# A nanobody against a helical surface of TnpV

The surface at issue lies on helices of the TnpV protein from Emergencia sp. 1XD21-10. It mixes nonpolar side chains, including leucine, methionine and valine, with charged glutamate, lysine and arginine. The binder is a nanobody (VHH), whose framework carries the loops CDR1, CDR2 and CDR3.

Target sequence: MNKRKISGERRKRMDLQKEEISYRKMGNVYLPEFQEDSEELIMEETVGKYGMMRARFLYEEKGATYSSMNLQGTLLPHLKEVNQTAEEMREMLIQKRVEALGLSEEMKNENPIKWVSSMQQITMEVENAIERELITI

Starting nanobody: QVQLVESGGGLVQPGRSLRLSCAASGYTLRFLSTAWYRQAPGKQRELVASITPNGITNYADSVKGRFTISRDNGKNTVYLQMNSLKPEDTAVYYCNVRALDYWGQGTQVTVSS

Co-folded model of the target and the binder:
């Protein structure tokens, strides 16, 4: 890739991809922050689905916390921890709700429409619980 | 079957301390928010303190600075340290896991001279 708009020349002249986001603000052509698609894709690959959801919530609803954590270098560790916790919570809650409703492979074979609708309801309830407990707090 | 067990309640004089424990069996607390509620006779149950899986805590205004919620994941137990107890803290204290709607049986705390 070339060093111009992407990285190369900018890397050589200034170590450039993180710096180019920062110093493009200083160069005053435009002020990219969390709103560019490429930054969101990099964030989600780094912190996972729930980490991205938490980042978006903090950015939109608790901007001072977001900025402070970002400057202190604690934002990414927090987002990764939220994502790991959310994925483990999801697995456990789905298992417990499936057990509580008695959903089985036998039921899946005997009444697949009801099984699918039950699993969809469980998944929705579990995602709502994750948002409430880990994302929007 | 009992899936949360509270302990540590008792009768104490004003100004003293107690530590309540809430132990879970059959599932782990490390991914679940846990809360302490209390209910005095003739009153509604009220939230006292909560802790999220990420360690974020919340407290009722009436207990801030006196009570501390904590979790020990190795013991699968959540604690409520209650300092500077007042007669107004007299209640049955309940442990709750919101995502599963699990409640303990409650433990009585009585603060009286």
């Amino acid at each position: 890739m070339n060093k111009r708009k992407i990285s190369g020349e900018r890397r050589k002249r200034m170590d450039l991809q993180k710096e180019e986001i920062s110093y493009r603000k200083m160069g005053n052509v435009y002020l990219p922050e969390f709103q560019e698609d490429s930054e969101e894709l990099i964030m989600e690959e780094t912190v996972g689905k729930y980490g991205m959801m938490r980042a978006r919530f903090l950015y939109e609803e608790k901007g001072a916390t977001y900025s402070s954590m970002n400057l202190q270098g604690t934002l990414l560790p927090h987002l990764k921890e939220v994502n790991q916790t959310a994925e483990e919570m999801r697995e456990m809650l789905i298992q417990k709700r499936v057990e509580a409703l008695g959903l089985s492979e036998e039921m899946k074979n005997e009444n697949p429409i009801k099984w699918v609708s039950s699993m969809q309801q469980i998944t929705m309830e579990v995602e709502n619980a994750i948002e409430r407990e880990l994302i929007t707090i | 079957q009992v899936q949360l067990v509270e302990s540590g309640g008792g009768l104490v004089q004003p100004g003293r301390s107690l530590r309540l424990s809430c132990a879970a069996s059959g599932y782990t607390l490390r991914f679940l928010s846990t809360a302490w509620y209390r209910q005095a006779p003739g009153k509604q149950r009220e939230l006292v303190a909560s802790i999220t899986p990420n360690g974020i805590t919340n407290y009722a205004d009436s207990v801030k600075g006196r009570f501390t919620i904590s979790r020990d994941n190795g013991k699968n137990t959540v604690y409520l340290q209650m300092n500077s107890l007042k007669p107004e803290d007299t209640a049955v204290y309940y442990c709750n896991v919101r995502a599963l709607d699990y409640w303990g049986q409650g433990t009585q705390v009585t603060v009286s001279s």

Every structure and effect on binding described here is a computational prediction, not an experimental measurement. Residues are numbered sequentially along each chain, not by an antibody scheme. Each mutant is made from and compared with the template, the best design so far.

## T28D+T52D+R98Y

Aspartates replace threonines in CDR1 and CDR2, and tyrosine replaces an arginine in CDR3. The starting nanobody cannot be placed reliably on the target, so its residues have no assignable partners. This mutant is predicted to bind less strongly. It carries more negative charge, but its pose is also uncertain and offers no explanation.

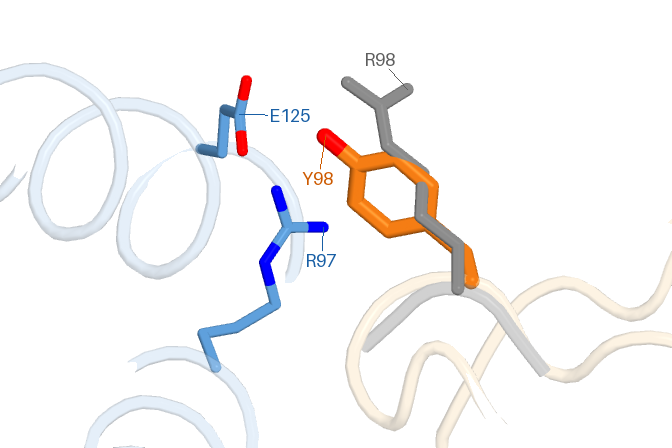
R98Y near target R97 and E125, with the old binder laid onto the new pose, the old side chain gray, the new one orange and target residues blue. These views use one predicted model apiece and draw its polar contacts as dashes; the text counts only contacts that most of the models share.

## P53R+R98Y+L100F

An arginine replaces proline in CDR2, while CDR3 takes aromatic rings at positions with no known partners. The mutant is expected to fall short of the template in binding TnpV. No dependable pose emerges to show why.

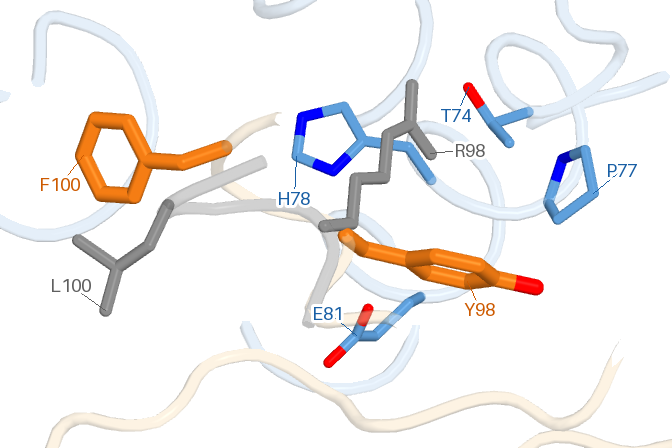
R98Y and L100F, overlaid in the mutant's pose beside target T74, P77, H78 and E81.

## T28M+S33N+N54S

CDR1 receives methionine and asparagine, and an asparagine in CDR2 shrinks to serine. The calculations indicate that these changes disfavor complex formation. Contacts are undefined both before and after.

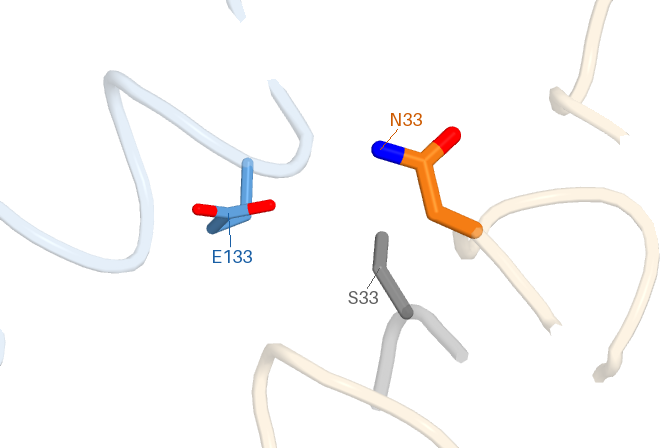
S33N beside target E133.

## S33R+A99N

Small side chains in CDR1 and CDR3, their partners unknown, give way to larger polar ones. The computed verdict is worse binding. Without a settled pose, added bulk and added charge cannot be told apart as causes.

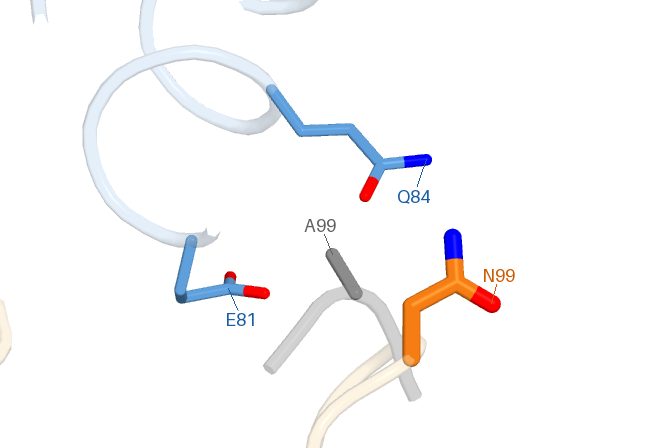
A99N, overlaid in the mutant's pose near target E81 and Q84.

## T28D+L100F

The CDR1 aspartate is now paired with the CDR3 phenylalanine, still on the unplaced starting nanobody. Predicted affinity decreases relative to the template. Neither new side chain can be assigned a trustworthy contact.

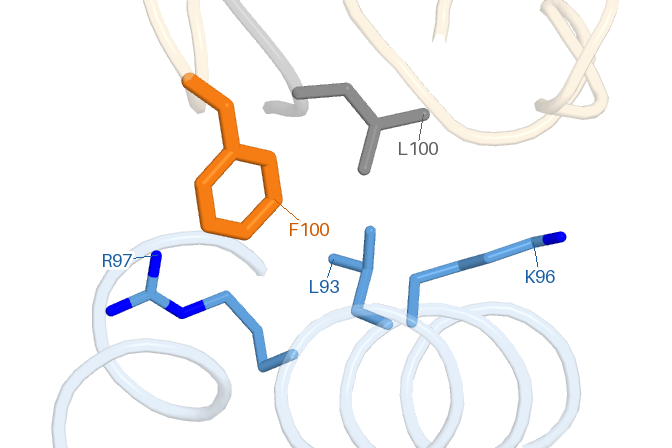
L100F with target L93, K96 and R97.

## T28D+R98Y

This mutant repeats the first but leaves binder T52 alone. It is predicted to bind worse and is dropped. Its placement remains unresolved, though the result shows that a loss occurs even without T52D.

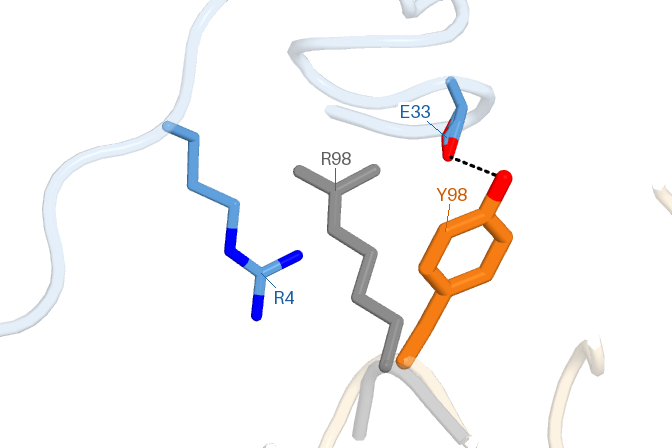
R98Y, overlaid in the mutant's pose near target R4 and E33.

## Y27W+T52V+N54P

A larger ring enters CDR1, while valine and proline replace polar residues in CDR2. The mutant is predicted to hold the target less tightly. Proline restricts a loop's backbone, but neither the old nor the new residues are located well enough to support a reason.

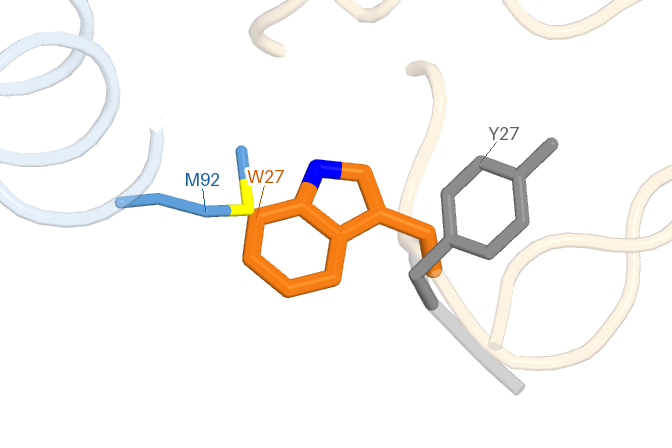
Y27W, overlaid in the mutant's pose beside target M92.

## Y27L+T28I+R30M

These changes make CDR1 more hydrophobic and remove a positive charge of unknown role. The mutant is expected to trail the template in binding. The added nonpolar surface does not produce a definite pose.

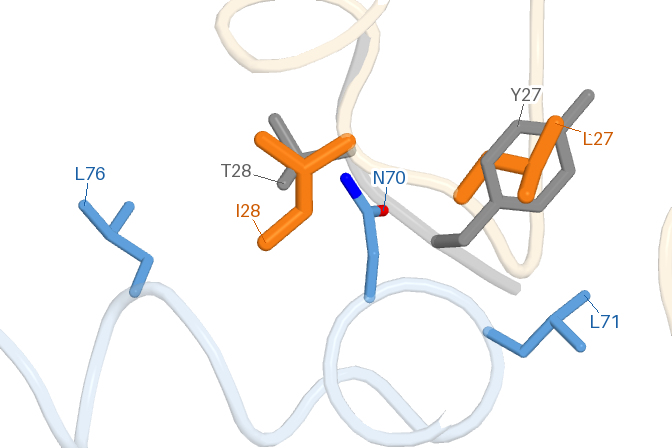
T28I and Y27L, overlaid in the mutant's pose near target N70, L71 and L76.

## R30I+L32A+A99T

CDR1 trades arginine for isoleucine and leucine for alanine, and CDR3 gains a threonine. By calculation, the combination disfavors the complex. There are no reliable contacts to compare, and the starting nanobody remains the template.

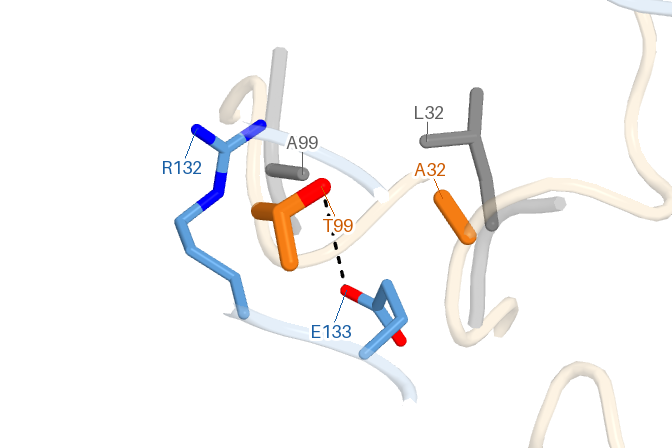
A99T and L32A, overlaid in the mutant's pose beside target R132 and E133.

## T28D+P53R+L100F

Each loop takes one change already tried in other company, replacing a residue with no established partner. The computed verdict is far better binding, and this mutant becomes the template.

The nanobody now has a defined pose. Its D28 lies against target K96, and its R53 rests on target E133 and L134. Binder F100 nestles among target L93, R97, E125, V126 and A129. The ring plausibly suits these nonpolar groups and the hydrocarbon stems of the charged residues. D28 and R53 each meet an opposite charge, although neither is modelled in a salt bridge.

Only P53R separates this mutant from T28D+L100F, so it is decisive in that setting. It is no guarantee, however, since P53R+R98Y+L100F fares worse than the start. The gain appears to depend on the combination.

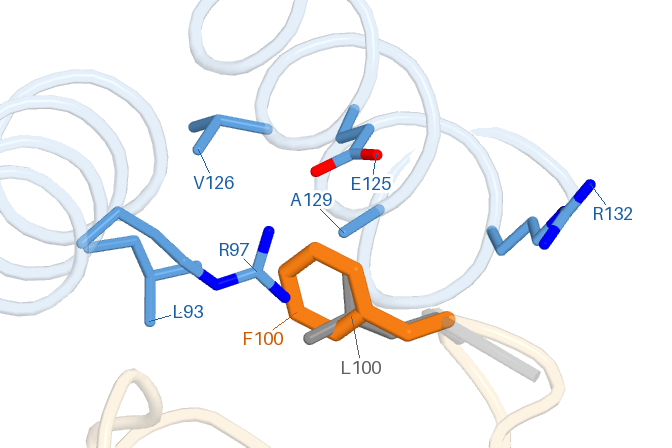
L100F, overlaid in the mutant's pose among target L93, R97, E125, V126, A129 and R132.

## S33I+D101H

In the new template, S33 of CDR1 hydrogen-bonds to target E133 through both backbone and side chain, while D101 of CDR3 only grazes target R132. With isoleucine and histidine in their places, predicted affinity drops sharply.

The pose becomes uncertain. Isoleucine has no hydroxyl to offer the carboxylate and may crowd the backbone bond, which makes it the likelier cause, but D101H could contribute.

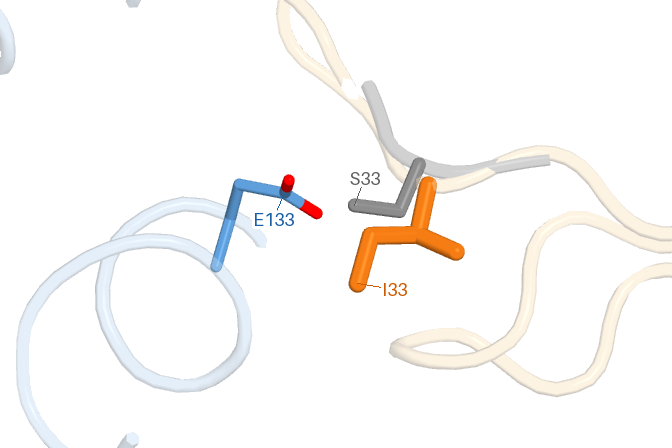
S33I, laid onto the template's pose beside target E133.

## D28Y+F100L

Tyrosine replaces the aspartate lying against target K96, and leucine returns in place of the ring seated by target L93, V126 and A129. The mutant is predicted to bind far worse and is discarded.

No reliable placement survives. Leucine may fill the site less fully than phenylalanine, and tyrosine gives up the negative charge beside the lysine. These effects cannot be separated here.

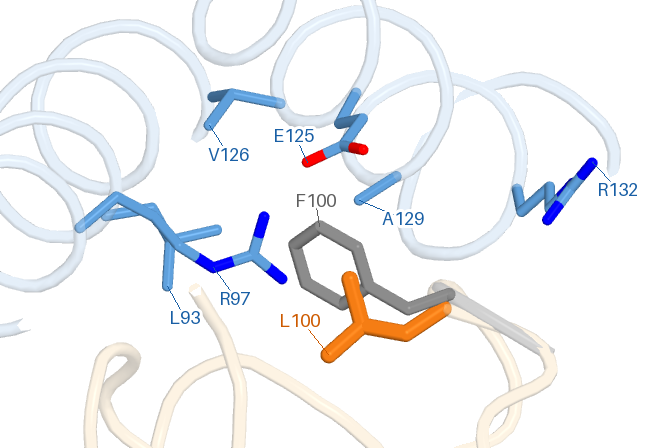
F100L, laid onto the template's pose among target L93, R97, E125, V126, A129 and R132.

## Y27R+F31A

Both changes remove aromatic rings from CDR1. Binder Y27 brushes target L93, K96 and R97, whereas F31 presses against target E88, M89 and M92. The mutant is expected to bind much less strongly.

Its contacts cannot be resolved. Alanine presumably leaves the methionines uncovered, and their flexible, polarizable side chains are good partners for a ring. The new arginine may also be repelled by target K96 and R97.

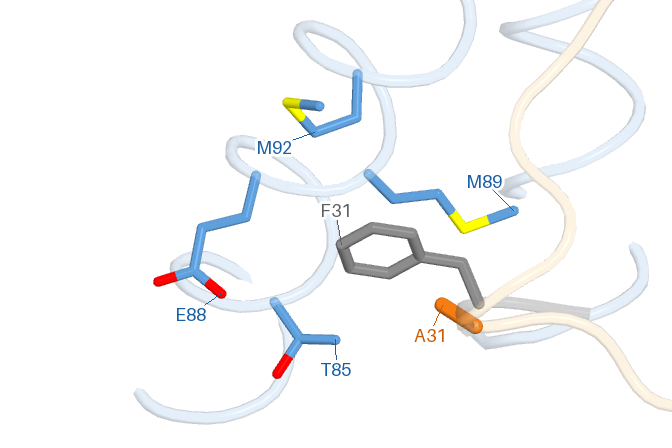
F31A, laid onto the template's pose near target T85, E88, M89 and M92.

## T52D+R98Y

Binder T52 in CDR2 has no persistent partner on the target. R98 in CDR3 forms a salt bridge with target E133 and a hydrogen bond to the backbone of target R132. Given aspartate and tyrosine at these positions, the mutant is expected to surpass the template in binding, and both changes are carried forward.

Binder Y98 lies along target R132 and hydrogen-bonds to it through its own backbone. D52 makes no lasting target contact, and binder R53 no longer rests on target E133. Packing a ring against arginine may repay the lost salt bridge while removing a like charge from its neighborhood, though an indirect effect of D52 is possible. Both changes also appear in the first mutant, which suggests that their value depends on the rest of the interface.

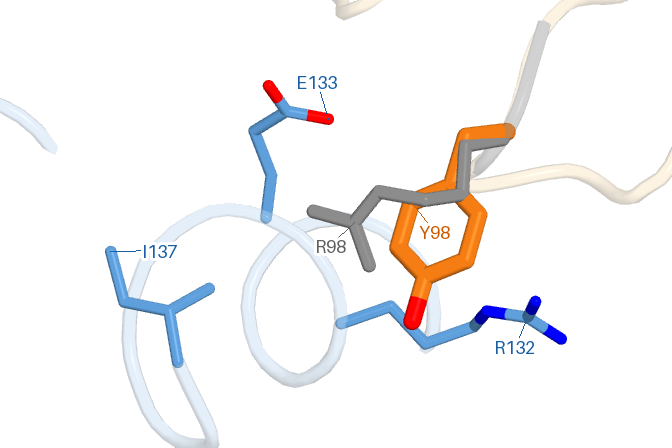
R98Y with target R132, E133 and I137.

## G26N+Y27V+F100V

In CDR1, the backbone of G26 hydrogen-bonds to target R97, and Y27 skims target L93, K96 and R97. Binder F100 still sits between target L93, R97, E125, V126 and A129. With asparagine at 26 and valine at the other positions, modelled affinity falls far below the template's.

The mutant has no clear pose. Valine is probably too short to span the ring's site, and asparagine may resist a backbone shape that glycine adopts easily.

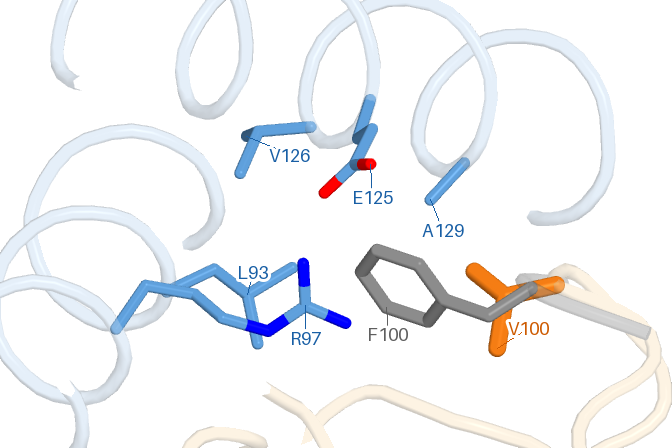
F100V, laid onto the template's pose among target L93, R97, E125, V126 and A129.

## G26Y+F100Y

Tyrosines replace both the glycine bonded to target R97 and the phenylalanine that also touches it. The mutant is predicted to bind far worse and is set aside.

Its placement is doubtful. The hydroxyl added at position 100 may be buried without a partner, or a bulky residue at 26 may distort CDR1. Either could account for the loss.

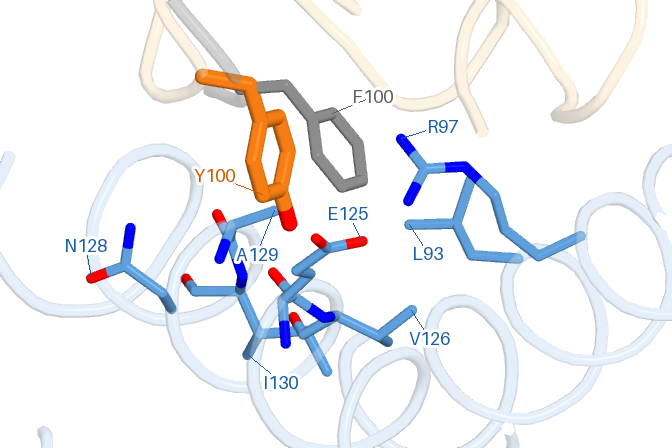
F100Y, laid onto the template's pose among target L93, R97, E125, V126, N128, A129 and I130.

## D28P+T34V+I56G

Binder D28 leans on target K96, while T34 in CDR1 and I56 in CDR2 make no consistent target contact. The calculations indicate that replacing them with proline, valine and glycine strongly disfavors the complex.

No new contacts can be assigned. Proline removes the charge next to the lysine and constrains the backbone, and the other changes may disturb the internal support of the loops.

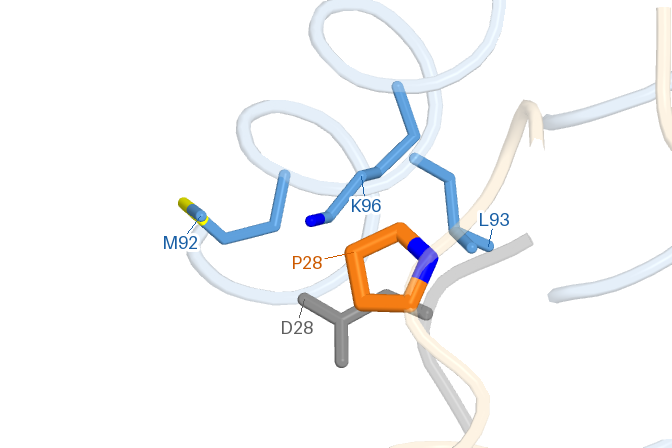
D28P, laid onto the template's pose near target M92, L93 and K96.

## The resulting nanobody

The best design carries T28D+T52D+P53R+R98Y+L100F. It is predicted to bind far better than the start, although its interface is modelled with only moderate confidence.

Final sequence: QVQLVESGGGLVQPGRSLRLSCAASGYDLRFLSTAWYRQAPGKQRELVASIDRNGITNYADSVKGRFTISRDNGKNTVYLQMNSLKPEDTAVYYCNVYAFDYWGQGTQVTVSS

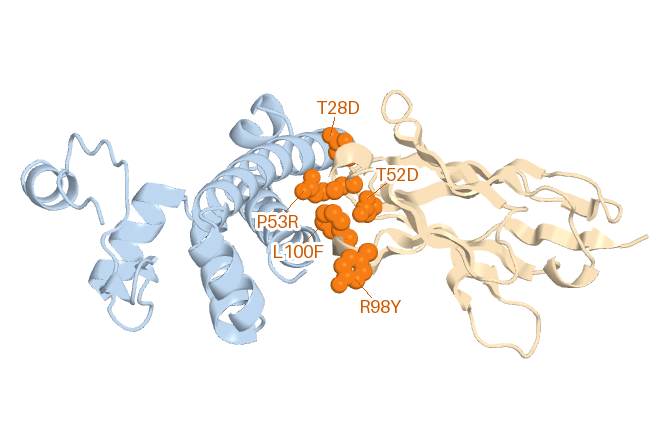
The whole final complex, with the target pale blue, the binder pale orange and side chains that differ from the start as orange spheres.

## What this surface asks of a binder

The predictions favor nonpolar packing bordered by polar contacts. In CDR3 they favor phenylalanine at 100 against target L93, R97, E125, V126 and A129, with binder A99 on target A129 and a tyrosine at 98 along target R132. In CDR1 they favor a ring at 31 over target M89 and M92, with binder L32 on target L93.

Around this core, the preferred design has a small hydrogen-bond donor at 33 for target E133, aspartate at 28 beside target K96, and arginine at 53 on target L134. Glycine at 26 offers its backbone to target R97. The framework also takes part: binder Q1 bonds backbone to backbone with target A100, and binder V2 touches target R97 and L101.

The predictions argue against leucine, valine or tyrosine at 100, alanine at 31, a bulky nonpolar residue at 33, and replacing binder G26, Y27 or D28. Each warning comes from changes made in groups, so none is established alone. Combinations deserve testing as combinations, since every change in the design with the best predicted binding also appears in a mutant that fares worse than the start.